# Fitting a nanobody to a Cytophagia DUF493 protein

How does a binder cover greasy strands while satisfying the serines, lysines and exposed backbone right beside them? That was the problem posed by this site on a DUF493 domain-containing protein from Cytophagia.

Here was the target: MNKTFDKEAFKEKLEAQMTFPALYMFKFIVPTGQEHEVAALLPNNSIETKSSSKGKYVSVTIQAMMGSSGMVLDVYERASKIEGVISL

And here was the starting nanobody: EVQLLESGGGEVQPGGSLRLSCAASGFTVFQSIMSWYRQAPGKQREWVSEIRGNAPGEYAESVKGRFTISRDNAKNTLYLQMSSLRAEDTAVYYCAKFDLETFDDDDHHWGQGTLVTVKP

Computed backbone of the complex, before any changes:
């Protein structure tokens, strides 16, 4: 996400797709060995990981109950500060 | 449609410099894992450098300190600044985007390449 990201437009789009509270699926791509950095965004939730074919990257999927679209946005904003993380 | 177009290759003397460009369309460079690879005649393609998100660039040991990867997000363009070039740097250089859908380390979207020749 770039610095000019429109938070209100993101929230409106998300609220058009789902009703909160809802189980939300976050997916992040990190270099192997950095899974813990994104897992820490959503502690006490189940995570699933999948390594790329030669193990250079890991896809980290975290399903978490989100009480609002704002909470989803907060997760993405915190993720954007982690060096080298791609949020899907 | 993902498209990658490299430019900036050419002939240069040892110790010289070149800047390669890769104009991208169909996706956002900043939100992708972007790499430069090279292939010398008769050799296998090798990884040169990578940049992703807000992380600093990463480099193969053979080019550290001489090459700098960067991008211009407004122009959606990836760069490779090459300095202190040597004969062993002679190769076709490829811009590559990691294919997140296949999640296969060997599966990238590739440009057509740009030739760099370092001659005495």
């Amino acid at each position: 996400m770039n610095k000019t990201f429109d938070k209100e437009a993101f929230k409106e789009k998300l609220e058009a797709q789902m009703t909160f509270p809802a189980l939300y699926m976050f997916k992040f791509i990190v270099p192997t060995g950095q899974e813990h950095e994104v897992a820490a965004l959503l502690p006490n939730n189940s995570i699933e990981t999948k390594s790329s074919s030669k193990g250079k990257y890991v896809s980290v999927t975290i399903q978490a109950m989100m009480g609002s679209s704002g909470m989803v946005l907060d997760v993405y904003e915190r993720a954007s500060k982690i060096e080298g993380v791609i949020s899907l | 449609e993902v498209q990658l177009l490299e430019s900036g290759g050419g002939e240069v003397q040892p110790g010289g410099s070149l800047r390669l460009s890769c104009a991208a369309s169909g996706f956002t460079v900043f939100q992708s894992i972007m790499s430069w690879y090279r292939q010398a005649p008769g050799k296998q393609r090798e990884w040169v450098s990578e940049i992703r998100g807000n992380a600093p660039g990463e480099y193969a040991e053979s080019v550290k300190g001489r090459f700098t990867i960067s991008r211009d997000n407004a122009k959606n363009t990836l760069y490779l600044q090459m300095s202190s070039l040597r004969a062993e740097d002679t190769a076709v250089y490829y811009c590559a985007k990691f294919d997140l859908e296949t999640f296969d380390d060997d599966d990238h979207h590739w440009g057509q390449g740009t030739l760099v020749t370092v001659k005495p």

The structures and outcomes I'll describe were all computed, and none was measured at the bench. Residues are numbered sequentially along each chain, without an antibody scheme. In each round, a script made substitutions in the binder, always working from the best design so far.

## Round 1: S32P and F103Q

The binder's S32, in CDR1, only grazed target I86. Its F103, in CDR3, lay against target I29, K50 to S52 and Y57 to S59, and hydrogen-bonded backbone to backbone with S53.

This pair probably impaired binding severely, the prediction said, and was dropped. No reliable pose emerged. Glutamine may have filled the ring's place poorly, or proline may have distorted CDR1.

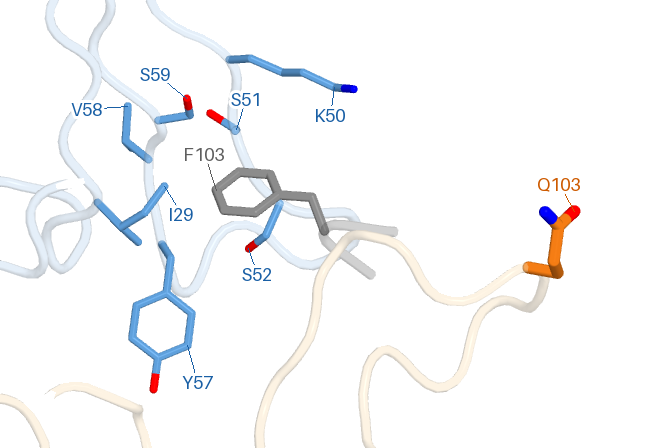
F103Q overlaid on the earlier pose, with the old side chain gray, the new orange, and target residues including I29, K50 and Y57 blue. These views use one predicted model apiece and draw its polar contacts as dashes; the description keeps to bonds found in a majority of the models.

## Round 2: I33F and D105Y

In CDR1, I33 rested on target Y57. In CDR3, D105 made hydrogen bonds along the target's S52 to G55 loop.

With both substitutions in place, the modelled binder underperformed the starting design. Its placement was uncertain, but either new ring could have crowded a site suited to something smaller.

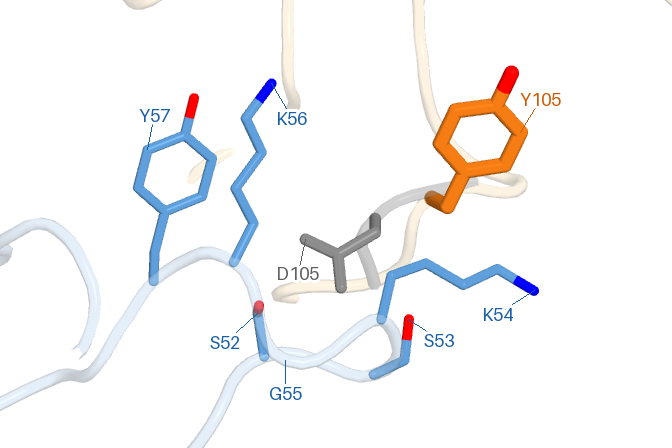
D105Y beside target residues S52 to Y57.

## Round 3: N54H and A55N

Over in CDR2, N54 hydrogen-bonded to the backbone of target G84, and A55 touched target E83.

The computed binding outlook was likely negative. Without a dependable pose, I can only suggest that larger side chains fitted this turn less well.

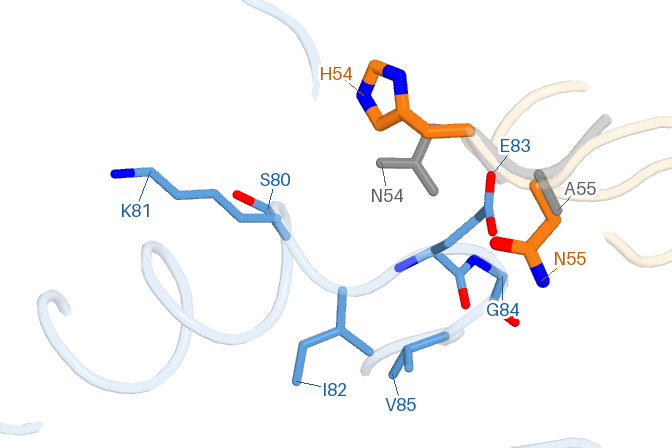
N54H and A55N overlaid on the earlier pose, near target E83 and G84.

## Round 4: I33A and R52L

The binder's I33 leaned on target Y57, while R52, in CDR2, hydrogen-bonded to the backbone of target G84.

My read on this prediction: probably a loss in affinity. The variant found no convincing position. Alanine offered less packing surface and leucine no side-chain hydrogen bond, but their effects could not be separated.

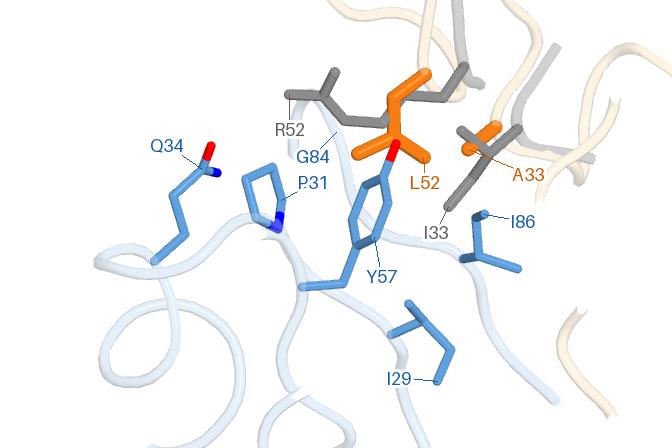
R52L and I33A with target I29, P31, Y57, G84 and I86.

## Round 5: E50Y and P56R

In CDR2, E50 formed a salt bridge with target K56 and a hydrogen bond with target Y57. The binder's P56 sat against target E83.

These substitutions probably weakened predicted binding a great deal. The pose was unresolved. Tyrosine could not have kept the salt bridge, and losing proline may also have loosened the loop.

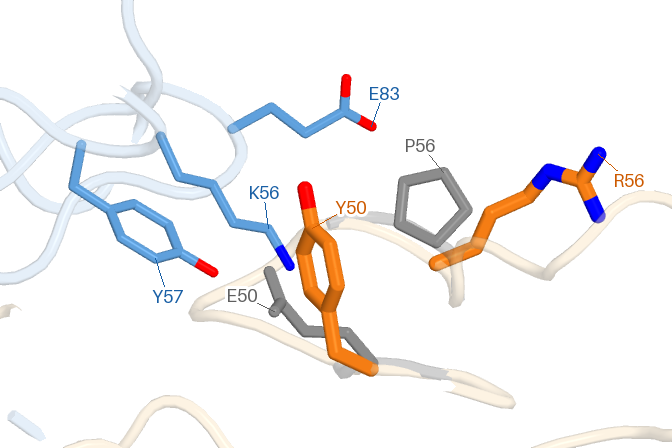
P56R and E50Y overlaid on the earlier pose, with target K56, Y57 and E83.

## Round 6: D104W and D106T

Back in CDR3, D104 hydrogen-bonded to target S53, and D106 lay against target K54 in a salt bridge.

Carrying this pair, the binder fell short of the starting design in the calculations. No trustworthy arrangement appeared, though removing acids near a lysine and adding a bulky ring were both plausible costs.

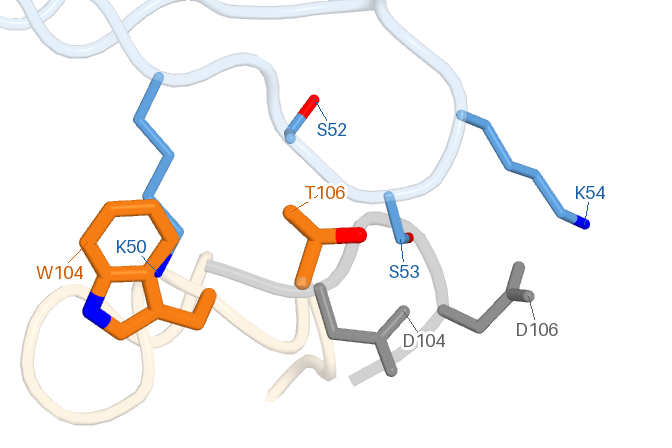
D104W and D106T overlaid on the earlier pose, near target S53 and K54.

## Round 7: F30Y and D105N

F30, in CDR1, had no lasting contact with the target, whereas the binder's D105 was bonded into the target's S52 to G55 loop.

The outlook for predicted binding was likely unfavorable, with no settled pose. Asparagine keeps aspartate's size but loses its charge, so I suspect charge mattered, although F30Y may have contributed.

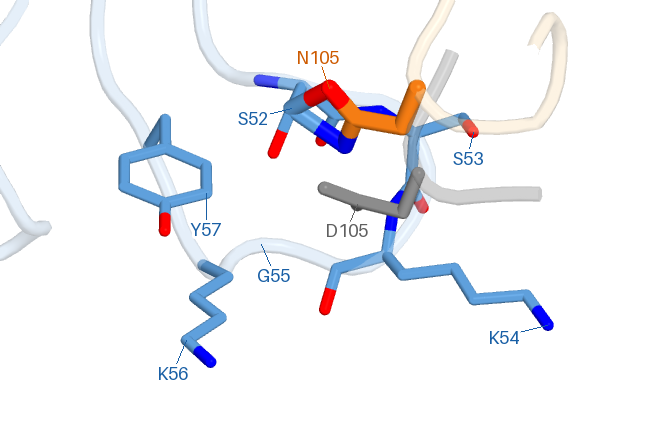
D105N alongside target residues S52 to Y57.

## Round 8: F98M

F98, in CDR3, pressed against the ring of target Y57.

Here's how I read F98M: probably a gain in predicted affinity, and it was carried forward. Methionine still touched target Y57, while the binder's L100 lost contact with target I29. A flexible chain may have fitted the tyrosine more comfortably, but the contacts alone did not explain the gain.

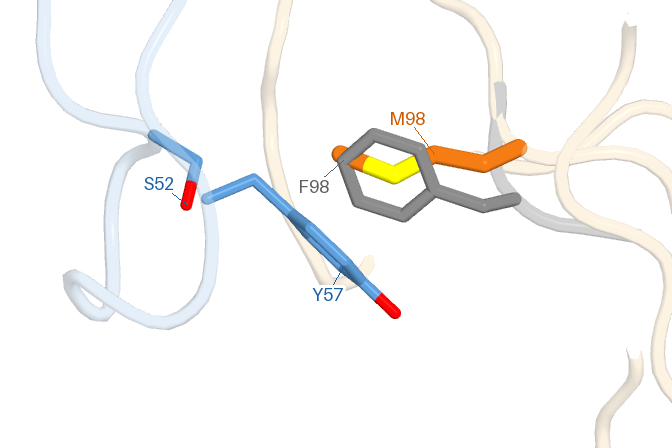
F98M with target S52 and Y57.

## Round 9: D104S and D106Y

The binder's D104 touched and hydrogen-bonded to target S53, and its D106 paired with the charge of target K54.

Together, the substitutions probably did great harm to modelled binding, and were discarded. The binder could not be placed reliably. As in round 6, stripping negative charge from CDR3 may have cost it attraction to the lysine-bearing loop.

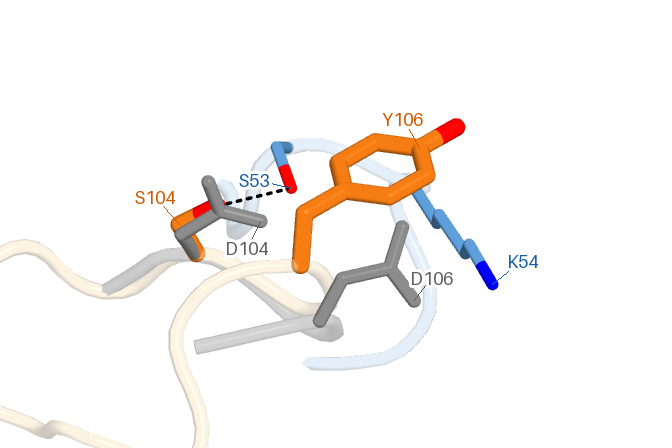
D106Y and D104S beside target S53 and K54.

## Round 10: N54G

The binder's N54 now hydrogen-bonded to the backbones of target S80 and G84 and rested on E83.

With glycine there, the binder was predicted to trail the best design so far. Its G54 merely brushed target E83 and G84, and the hydrogen bonds were gone. Because this substitution came alone, it suggested that the polar side chain was useful, though glycine's flexibility could also have hurt.

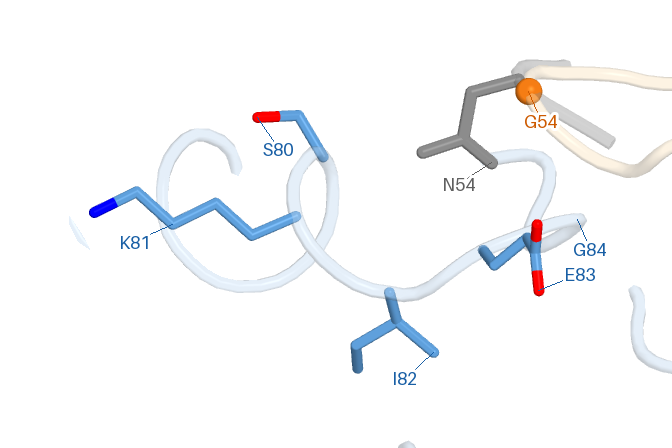
N54G facing target residues S80 to G84.

## Round 11: Q31N and N54D

Q31, in CDR1, made only glancing contact with target I86 and S87. The binder's N54 still met target E83 and the backbones of S80 and G84.

The computed outlook for binding was likely positive, and both substitutions joined F98M. The binder's N31 hydrogen-bonded to the backbone of target S87. Its D54 kept target E83 and G84 but released S80, and its R52 picked up target P31. The shorter amide at 31 may have been better placed for bonding, but neither substitution was tested alone.

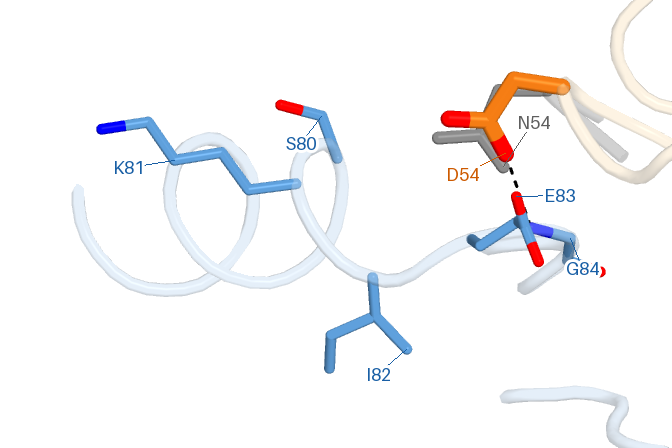
N54D facing target residues S80 to G84.

## Round 12: R52I and D105E

The binder's R52 touched target P31 and Y57 and hydrogen-bonded to the G84 backbone. Its D105 bonded along target S52 to K54.

With these in place, the modelled binder outperformed the best design so far, and both were kept. Its I52 gave up the hydrogen bond and nestled among target I29, V30, P31, Y57 and I86, a nonpolar patch that plausibly suited isoleucine. Its E105, longer but still acidic, extended its hydrogen bonding to the backbones of target G55 and K56. Either could have driven the gain.

Elsewhere, binder I33, E50 and L100 gained packing on target I86, Y57 and I29, respectively, while binder D106 kept only its salt bridge to target K54.

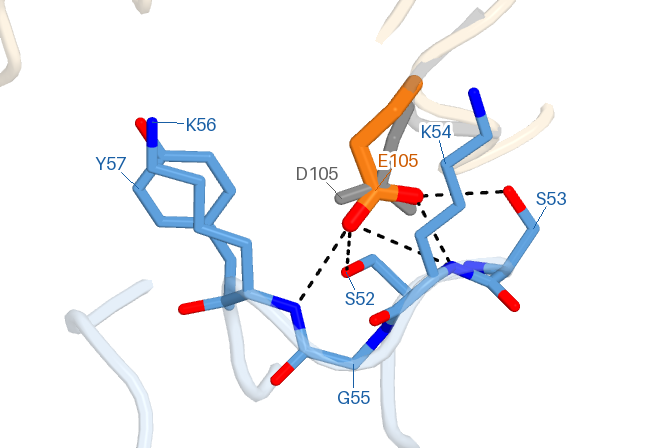
D105E with target residues S52 to Y57.

## Round 13: L100Y and D104T

In CDR3, L100 touched target I29, and D104 lay hydrogen-bonded against target S53.

My reading here was probably a large loss in predicted affinity. The tyrosine reached target I29, I86 and L88, but binder I33 lost target I86, and binder I52 lost target I29 and V30. The threonine touched target S53 without a hydrogen bond. The ring may have displaced its neighbors, or the missing acid may have mattered.

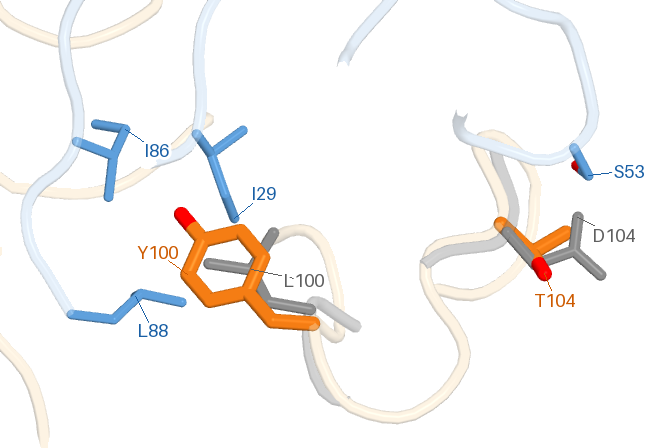
L100Y and D104T with target I29, S53, I86 and L88.

## Round 14: T28N and I33L

In CDR1, T28 skimmed target N2, while I33 sat against target Y57 and I86.

The pair probably cut predicted binding sharply. The new asparagine had no stable contact, the leucine kept only target Y57, and binder I52 again lost target I29 and V30. Leucine branches farther from the backbone than isoleucine, so shape was my suspect, though T28N was not ruled out.

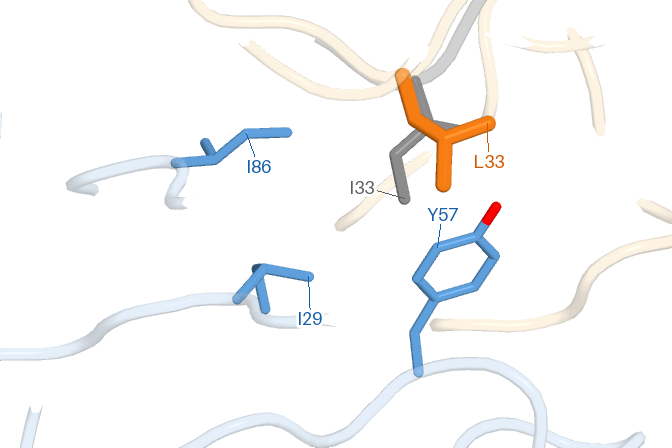
I33L among target I29, Y57 and I86.

## Round 15: E58K and H108K

E58, in CDR2, formed a salt bridge with target K56. H108, in CDR3, had no regular partner on the target.

With both lysines, the binder roughly matched the best design so far in the prediction, and neither was adopted. Neither engaged the target consistently, and binder I52 lost target I29. The salt bridge seemed dispensable, perhaps because water competed for it, unless H108K compensated.

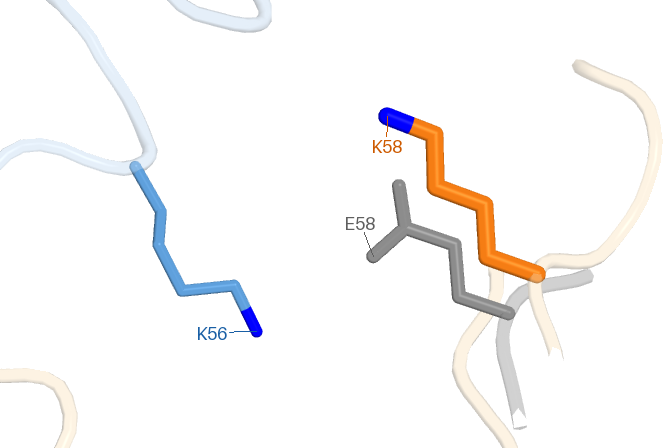
E58K near target K56.

## Round 16: E58F and D106E

The binder's E58 and D106 made salt bridges with target K56 and K54, respectively.

The predicted binding outlook was likely negative. The phenylalanine found no steady partner, while the glutamate kept the bridge to target K54 and added packing. Given round 15, the lost bridge was a weak explanation. An exposed ring or a floppier acid might have hurt, but the contacts did not settle it.

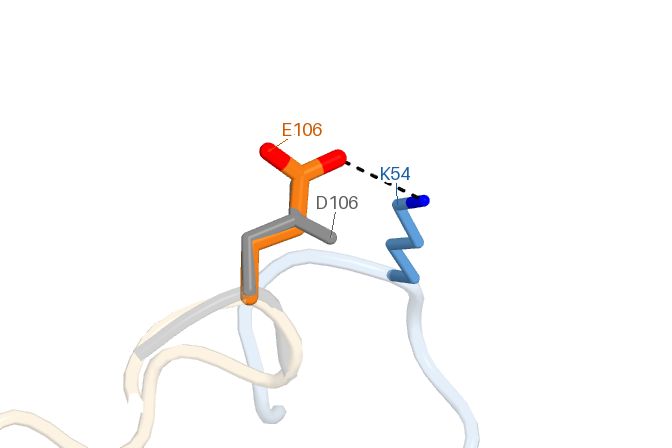
D106E beside target K54.

## Round 17: D54G and M98R

The binder's D54 touched target E83 and bonded to the G84 backbone, and its M98 rested on target Y57.

My read on the calculation: probably a steep loss in affinity. No credible pose remained. Glycine at 54 had already fared poorly alone, and arginine may have added the cost of burying a charge.

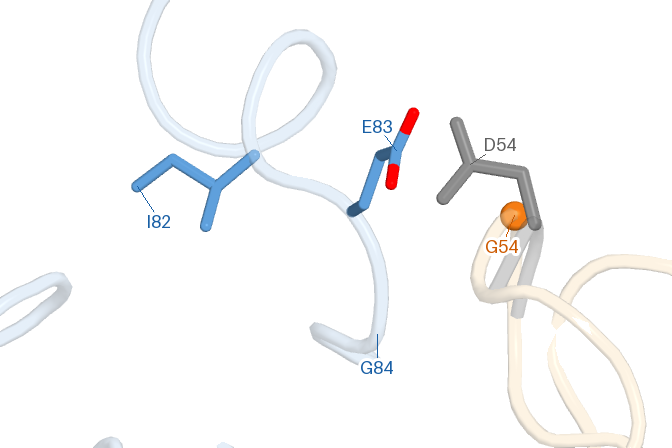
D54G with target I82, E83 and G84.

## Q31N, R52I, N54D, F98M and D105E together

The best design overall came from round 12. It was predicted to bind far better than the start, with moderate confidence in its modelled interface.

Its sequence was: EVQLLESGGGEVQPGGSLRLSCAASGFTVFNSIMSWYRQAPGKQREWVSEIIGDAPGEYAESVKGRFTISRDNAKNTLYLQMSSLRAEDTAVYYCAKMDLETFDEDDHHWGQGTLVTVKP

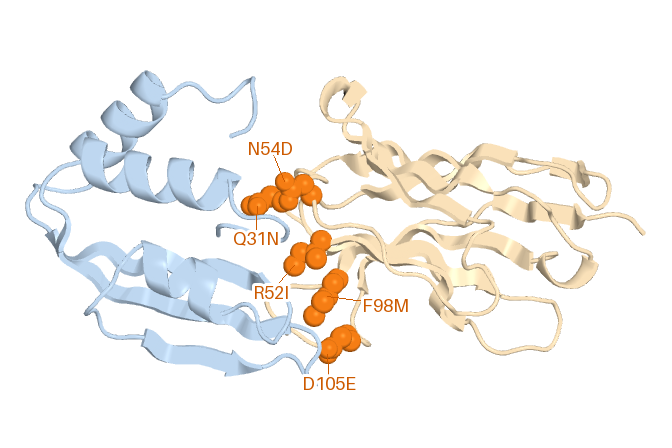
The whole complex, with the target pale blue, the binder pale orange, and the side chains from Q31N, R52I, N54D, F98M and D105E as orange spheres.

So what did this target want? Over its I29, Y57 and I86, the predictions favored closely fitted nonpolar side chains: isoleucine at binder positions 33 and 52, methionine at 98, leucine at 100 and phenylalanine at 103. Of the retained substitutions, only methionine's benefit was isolated.

Along the target's S52 to K56 loop, they favored acids: binder E50, D104, E105 and D106, with E58 seemingly less important. Against the backbone of target S87 and G84, they favored short hydrogen-bonding side chains, binder N31 and D54.

They disfavored glycine at binder position 54 and, on the evidence of paired substitutions, reshaping I33, replacing E50 or F103, neutralizing the CDR3 acids at 104 to 106, or adding large rings. The predictions favored a snug hydrophobic center, with acids facing the target's lysine-bearing loop and small polar groups meeting its exposed backbone.